User: How can a small helical protein grip a site where exposed aromatic and aliphatic side chains lie among charged and polar ones? The target is a DUF1798 family protein from Bacillales, possibly a single domain of it.

Target sequence: MTLYQQTTALLEVCEGCLTRFFTMREQAAVPDFFTDVKPFADEWQPQVNDWAQAATAWLADHPQKYMHAVQIESAKEGLNQVIVQSFYKETSKKRFTDTVFAARYTLNSLQKLLEVQ

Starting 67-residue minibinder: GIDELVEELEKELPTNARILLQAFIMQYEKGYKTNEDAEIFRKWLKGEAGSEETEEKIDRLIDLMLQ

A model of the two together, with the target as the first chain:
């Protein structure tokens, strides 16, 4: 996958995590750790980590005024947390949404930079 | 205790394992997990340990949770 495709896929994951979080809260639902949570985390956390590595390498080759490796690392950590936390209605709504929106902002910013290519 | 072991393990485990440990403990504390689930989790988490010391801490944590 290209870095653009990886970035786009993670934007879709962000939207899916937002939907799941509010659905779990609305329904007062409890996820199954081994059937729902762990498989989803096993699918996406490696892809988040791969994205962060590729994005950091791209920024090293294409220096930007307002995006640097530290923002990629922050998005990586936030995405890895959101992927799991989206299942749990017990997660603070403010903390969860702030984390998703920050990661989404970084992903959108990178996506736009990659479109200029 | 449990809190201290978790704090130590979070520093020793890779990021994915740390996040899943936090989630599993919360579900167990809420009564959503069985003792069988705890044994399955122990086995998996020990596979993420980087040392025998970390494995021993995992065993102590799960043993405390099952008591």
């Amino acid at each position: 996958m290209t870095l653009y495709q990886q970035t786009t896929a993670l934007l879709e994951v962000c939207e899916g995590c937002l939907t799941r979080f509010f659905t779990m809260r609305e329904q007062a639902a409890v996820p199954d750790f081994f059937t729902d949570v762990k498989p989803f985390a096993d699918e996406w956390q490696p892809q988040v980590n791969d994205w962060a590595q590729a994005a950091t390498a791209w920024l090293a080759d294409h220096p930007q005024k307002y995006m640097h490796a530290v923002q990629i690392e922050s998005a990586k950590e936030g995405l890895n947390q959101v992927i799991v936390q989206s299942f749990y209605k017990e997660t603070s709504k403010k903390r969860f949404t702030d984390t998703v929106f920050a990661a989404r902002y970084t992903l959108n910013s990178l996506q736009k930079l990659l479109e200029v290519q | 205790g449990i809190d201290e072991l978790v704090e130590e393990l979070e520093k020793e485990l890779p990021t994915n394992a740390r996040i899943l440990l936090q989630a599993f403990i919360m579900q167990y504390e809420k009564g959503y997990k069985t003792n069988e689930d705890a044994e399955i989790f122990r086995k998996w988490l020990k596979g993420e340990a980087g040392s025998e010391e970390t494995e021993e801490k995992i065993d102590r944590l799960i043993d405390l949770m099952l008591q």

Reply: It has to cover the greasy surfaces without burying polar groups that have no partner. In the starting model, binder helix 2 lies against the target's Phe33, Val84 and Tyr88, while helix 3 meets Phe33, Phe34 and Lys38. All structures and outcomes here are predictions, with no measured affinities behind them.

User: What does R18W do in helix 2?

Reply: It ranks far worse than the parent, the best design so far. Arg18 forms a salt bridge with the target's Glu77, whereas the tryptophan variant cannot be placed reliably on the target. The lost charge or the bulky ring could be responsible.

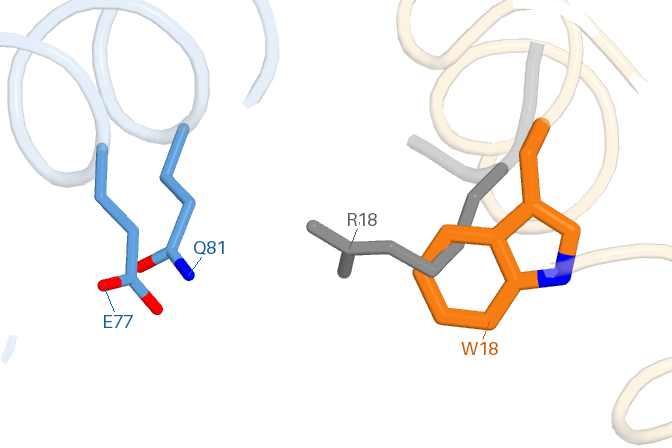
R18W near target Glu77 and Gln81, with the old side chain gray, the new one orange and target residues blue. In every panel, a dashed line is a polar contact in that particular model; the discussion ignores those that don't recur across predictions.

User: And M26I, in the same helix?

Reply: Predicted binding is reduced. Met26 rests against the target's Tyr88 and Glu90, and with isoleucine the binding mode becomes uncertain. Branching close to the backbone may suit this spot less than a flexible chain.

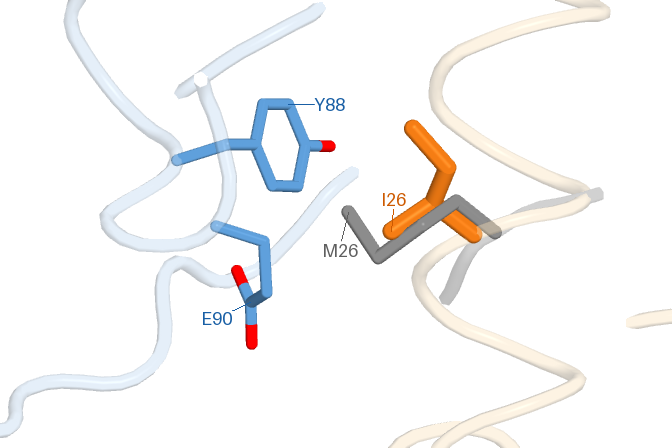
M26I beside target Tyr88 and Glu90.

User: What about Y32R, in the loop after helix 2?

Reply: This variant is a poorer predicted binder. Tyr32 covers the target's Val30, and no dependable arrangement emerges with arginine. A ring may be the better partner for that small hydrophobic side chain.

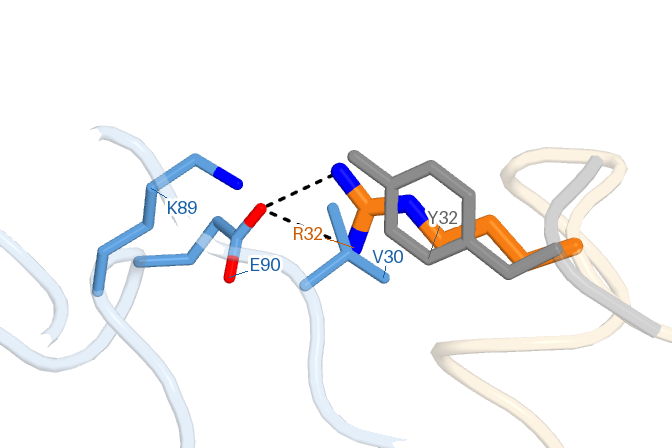
Y32R with target Val30, Lys89 and Glu90.

User: How does L20D/Y32R/K33R/F41Y fare?

Reply: It ranks far worse, and its placement is unresolved. In the parent, Leu20 meets the target's Phe33, Lys38 and Ala41, Tyr32 meets Val30, Lys33 meets Phe33, and Phe41 meets Phe33 and Phe34. Burying aspartate at position 20 is plausibly costly, but Y32R is unfavorable alone, and the effects cannot be separated.

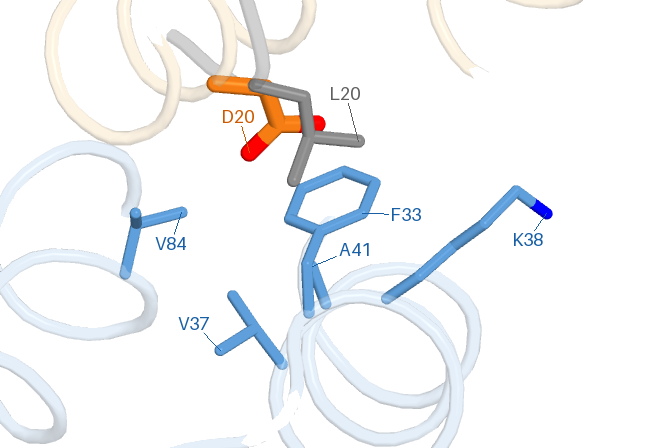
L20D among target Phe33, Val37, Lys38, Ala41 and Val84.

User: What happens with I40R in helix 3?

Reply: It is predicted to strengthen binding and becomes the parent. Both isoleucine and arginine lie against the target's Phe34. Arginine can offer an aromatic ring its hydrocarbon stem or a cation–π interaction, though the unchanged contact leaves the cause open.

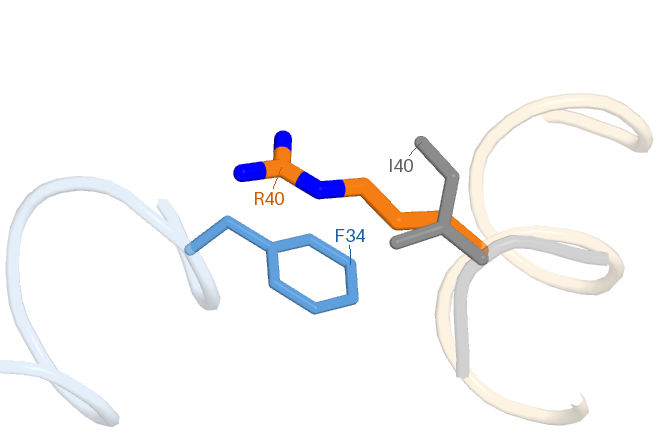
I40R next to target Phe34.

User: And G47S, further along that helix?

Reply: Predicted binding is greatly improved, so Ser47 is carried forward. Neither residue keeps a contact with the target, although binder Gln27 now reaches the target's Phe33. Serine may steady the helix by restricting a flexible backbone, but the contacts hardly explain so large a gain.

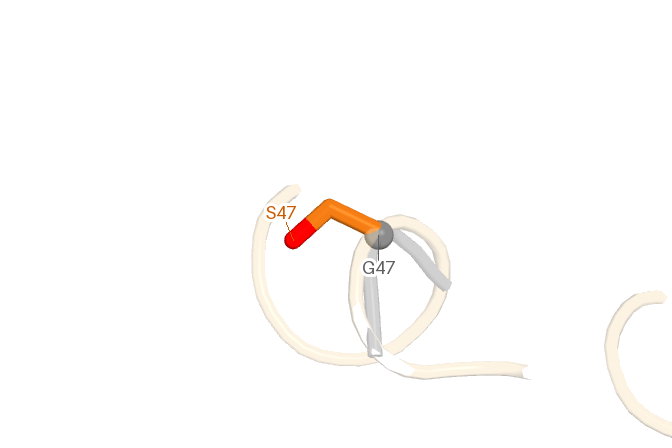
G47S, with no target residue close enough to draw.

User: What does N16M do in helix 2?

Reply: It is predicted to destabilize the complex substantially. Asn16 only grazes the target's Gln45, while methionine lies against Ala41, Asp42 and Gln45. Binder Leu20 then loses the target's Lys38 and Ala41. Binder Gln27 trades its hydrogen bond to the Pro31 backbone for one to Glu90, and binder Lys33 bonds to that backbone instead. The longer side chain seems to disturb better contacts than it adds.

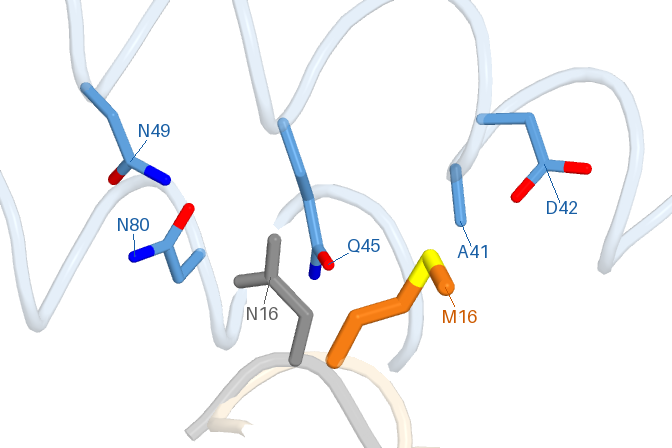
N16M near target Ala41, Asp42 and Gln45.

User: What if position 18 is shortened with R18A?

Reply: Predicted binding is essentially unchanged, and the parent stays. In this parent Arg18 merely brushes the target's Gln81, and alanine has no lasting contact. The arginine looks dispensable here, which suggests that bulk is the trouble with R18W. Binder Gln27 also leaves the target's Phe33, at no evident cost.

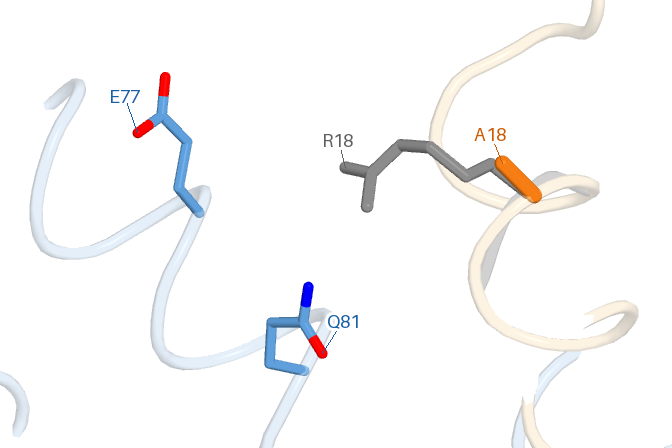
R18A near target Glu77 and Gln81.

User: And I62V in helix 4?

Reply: It ranks about level with the parent and is not kept. Neither side chain engages the target. Binder Gln27 again loses the target's Phe33, so that contact is unlikely to account for the G47S gain.

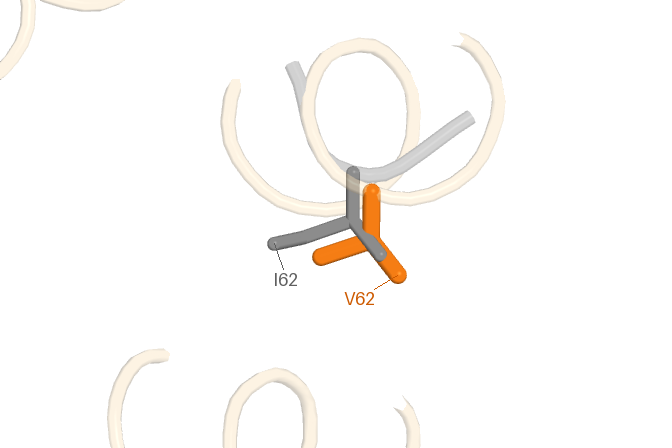
I62V, with no target residue within drawing range.

User: How about A23L, in the middle of helix 2?

Reply: The variant is a much poorer predicted binder. Ala23 sits against the target's Tyr88, and leucine leaves the complex without a trustworthy model. There is probably room for little more than a methyl group.

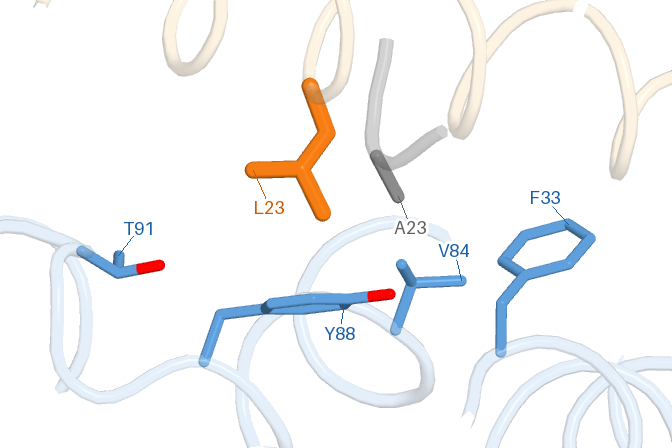
A23L among target Phe33, Val84, Tyr88 and Thr91.

User: What does D37Q do in helix 3?

Reply: It is predicted to weaken binding. Asp37 lies against the target's Phe34, whereas glutamine only skims Phe34 and Asp32, and binder Gln27 loses the target's Phe33. The shorter residue may fit better, or its negative charge may favor the start of the helix.

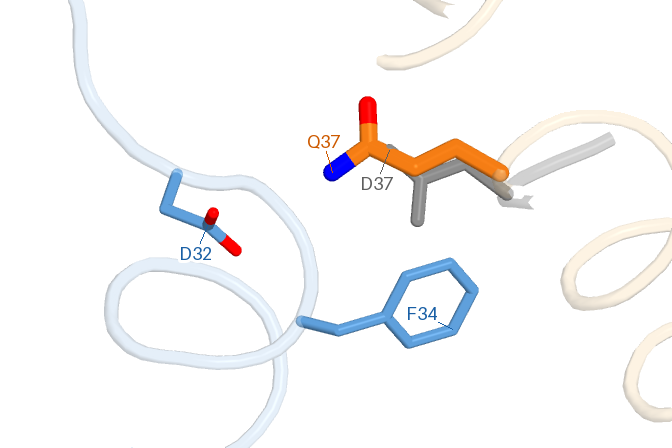
D37Q beside target Asp32 and Phe34.

User: And I19N, back in helix 2?

Reply: Predicted binding is sharply reduced. Ile19 fits against the target's Asn80, Gln81 and Val84. Asparagine keeps the latter two and hydrogen-bonds to the Asn80 backbone. Elsewhere, binder Phe24 gains the target's Phe34 and Lys30 gains Glu90, while Gln27 loses Phe33 and Tyr32 loses a hydrogen bond to Glu90. The new bond apparently cannot repay the loss of hydrophobic surface.

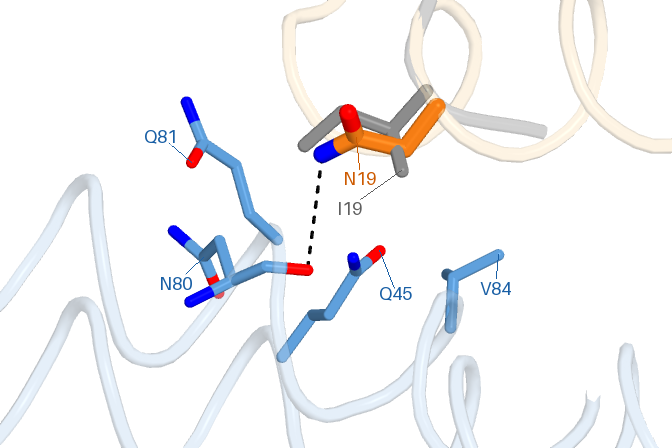
I19N with target Asn80, Gln81 and Val84.

User: What comes of Y32H/K33V in the loop?

Reply: The pair ranks better and forms the new parent. Histidine keeps the contact with the target's Val30 but gives up the hydrogen bonds that Tyr32 makes in the parent to Lys89 and Glu90. Valine drops Lys33's faint contact with the target's Phe33, and binder Lys30 settles against Glu90. This fits a preference for a ring at position 32, though neither substitution can be credited alone.

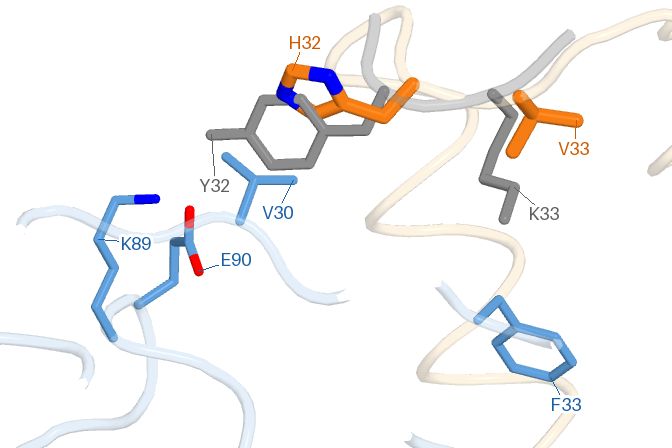
Y32H/K33V near target Val30, Phe33, Lys89 and Glu90.

User: Does the charge reversal E55K in helix 4 matter?

Reply: It leaves predicted binding much as it is, so the parent keeps Glu55. Neither residue has a persistent target contact, which probably explains the indifference.

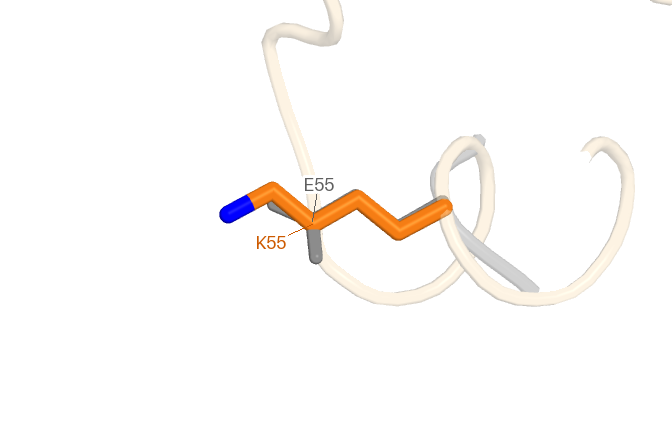
E55K, with no target residue near enough to show.

User: What about Q22E/M26L/A38K/R60A?

Reply: Together they are predicted to stabilize the complex, and all are carried forward. Met26 in the parent touches only the target's Tyr88, while leucine reaches Glu90 too, and binder Asn16 now rests against Gln45. Binder positions 22, 38 and 60 stay off the target. Leucine branches farther from the backbone than isoleucine and may fit better, but its contribution is not isolated.

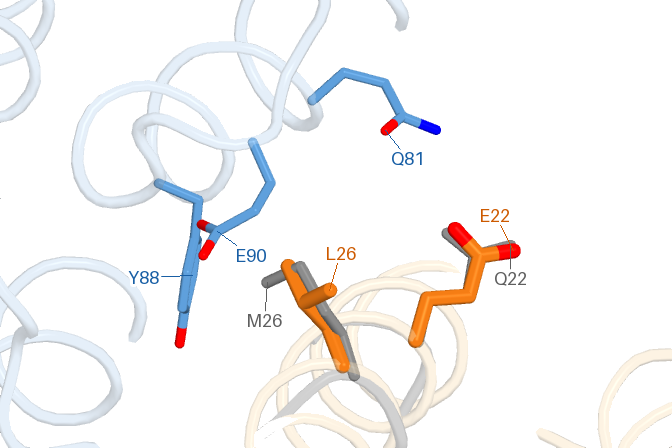
M26L and Q22E with target Gln81, Tyr88 and Glu90.

User: And F24L in helix 2?

Reply: It ranks far worse, so Phe24 stays. Both side chains touch the target's Phe33, so the contacts alone do not explain the drop. Leucine presumably cannot match the broad surface of one aromatic ring against another.

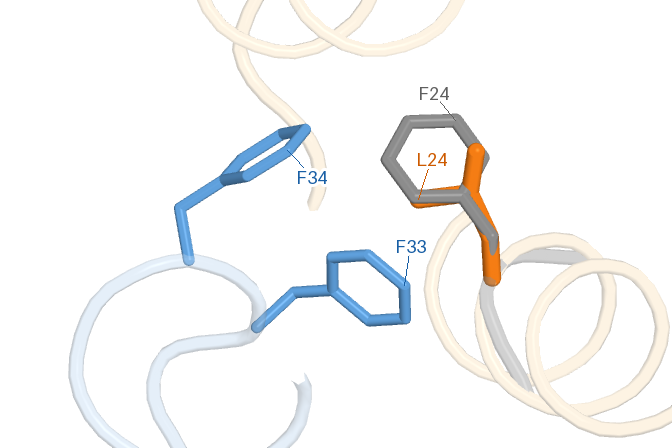
F24L beside target Phe33 and Phe34.

User: Which design is best overall, and what does this target want?

Reply: The best carries Q22E/M26L/Y32H/K33V/A38K/I40R/G47S/R60A. It ranks far better than the start, and its interface is predicted with confidence.

Its sequence: GIDELVEELEKELPTNARILLEAFILQYEKGHVTNEDKERFRKWLKSEAGSEETEEKIDALIDLMLQ

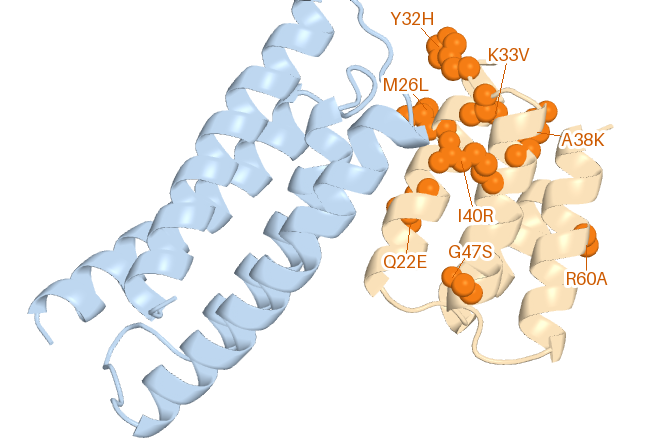
The whole final complex, with the target pale blue, the binder pale orange and side chains that differ from the start as orange spheres.

The predictions favor a closely fitted, mostly hydrophobic helix 2. That means Ile19 against the target's Val84, an aromatic Phe24 against Phe33, and a small Ala23 and a leucine or methionine at 26 against Tyr88. Binder Leu20 spans the target's Phe33, Lys38, Ala41 and Val84, while Gln27 hydrogen-bonds to Tyr88 and the Pro31 backbone, though neither is tested alone.

Around this core, they favor a ring at binder position 32 over the target's Val30, Asp37 and Arg40 beside Phe34, and serine over glycine at 47. Binder Phe41 covers the target's Phe33 and Phe34, and Trp44 lies along its Lys38.

They disfavor added bulk at binder positions 16, 18 and 23, a polar residue at 19, leucine at 24, isoleucine at 26, arginine at 32 and glutamine at 37. An extra contact or hydrogen bond does not guarantee better predicted binding when it costs hydrophobic fit.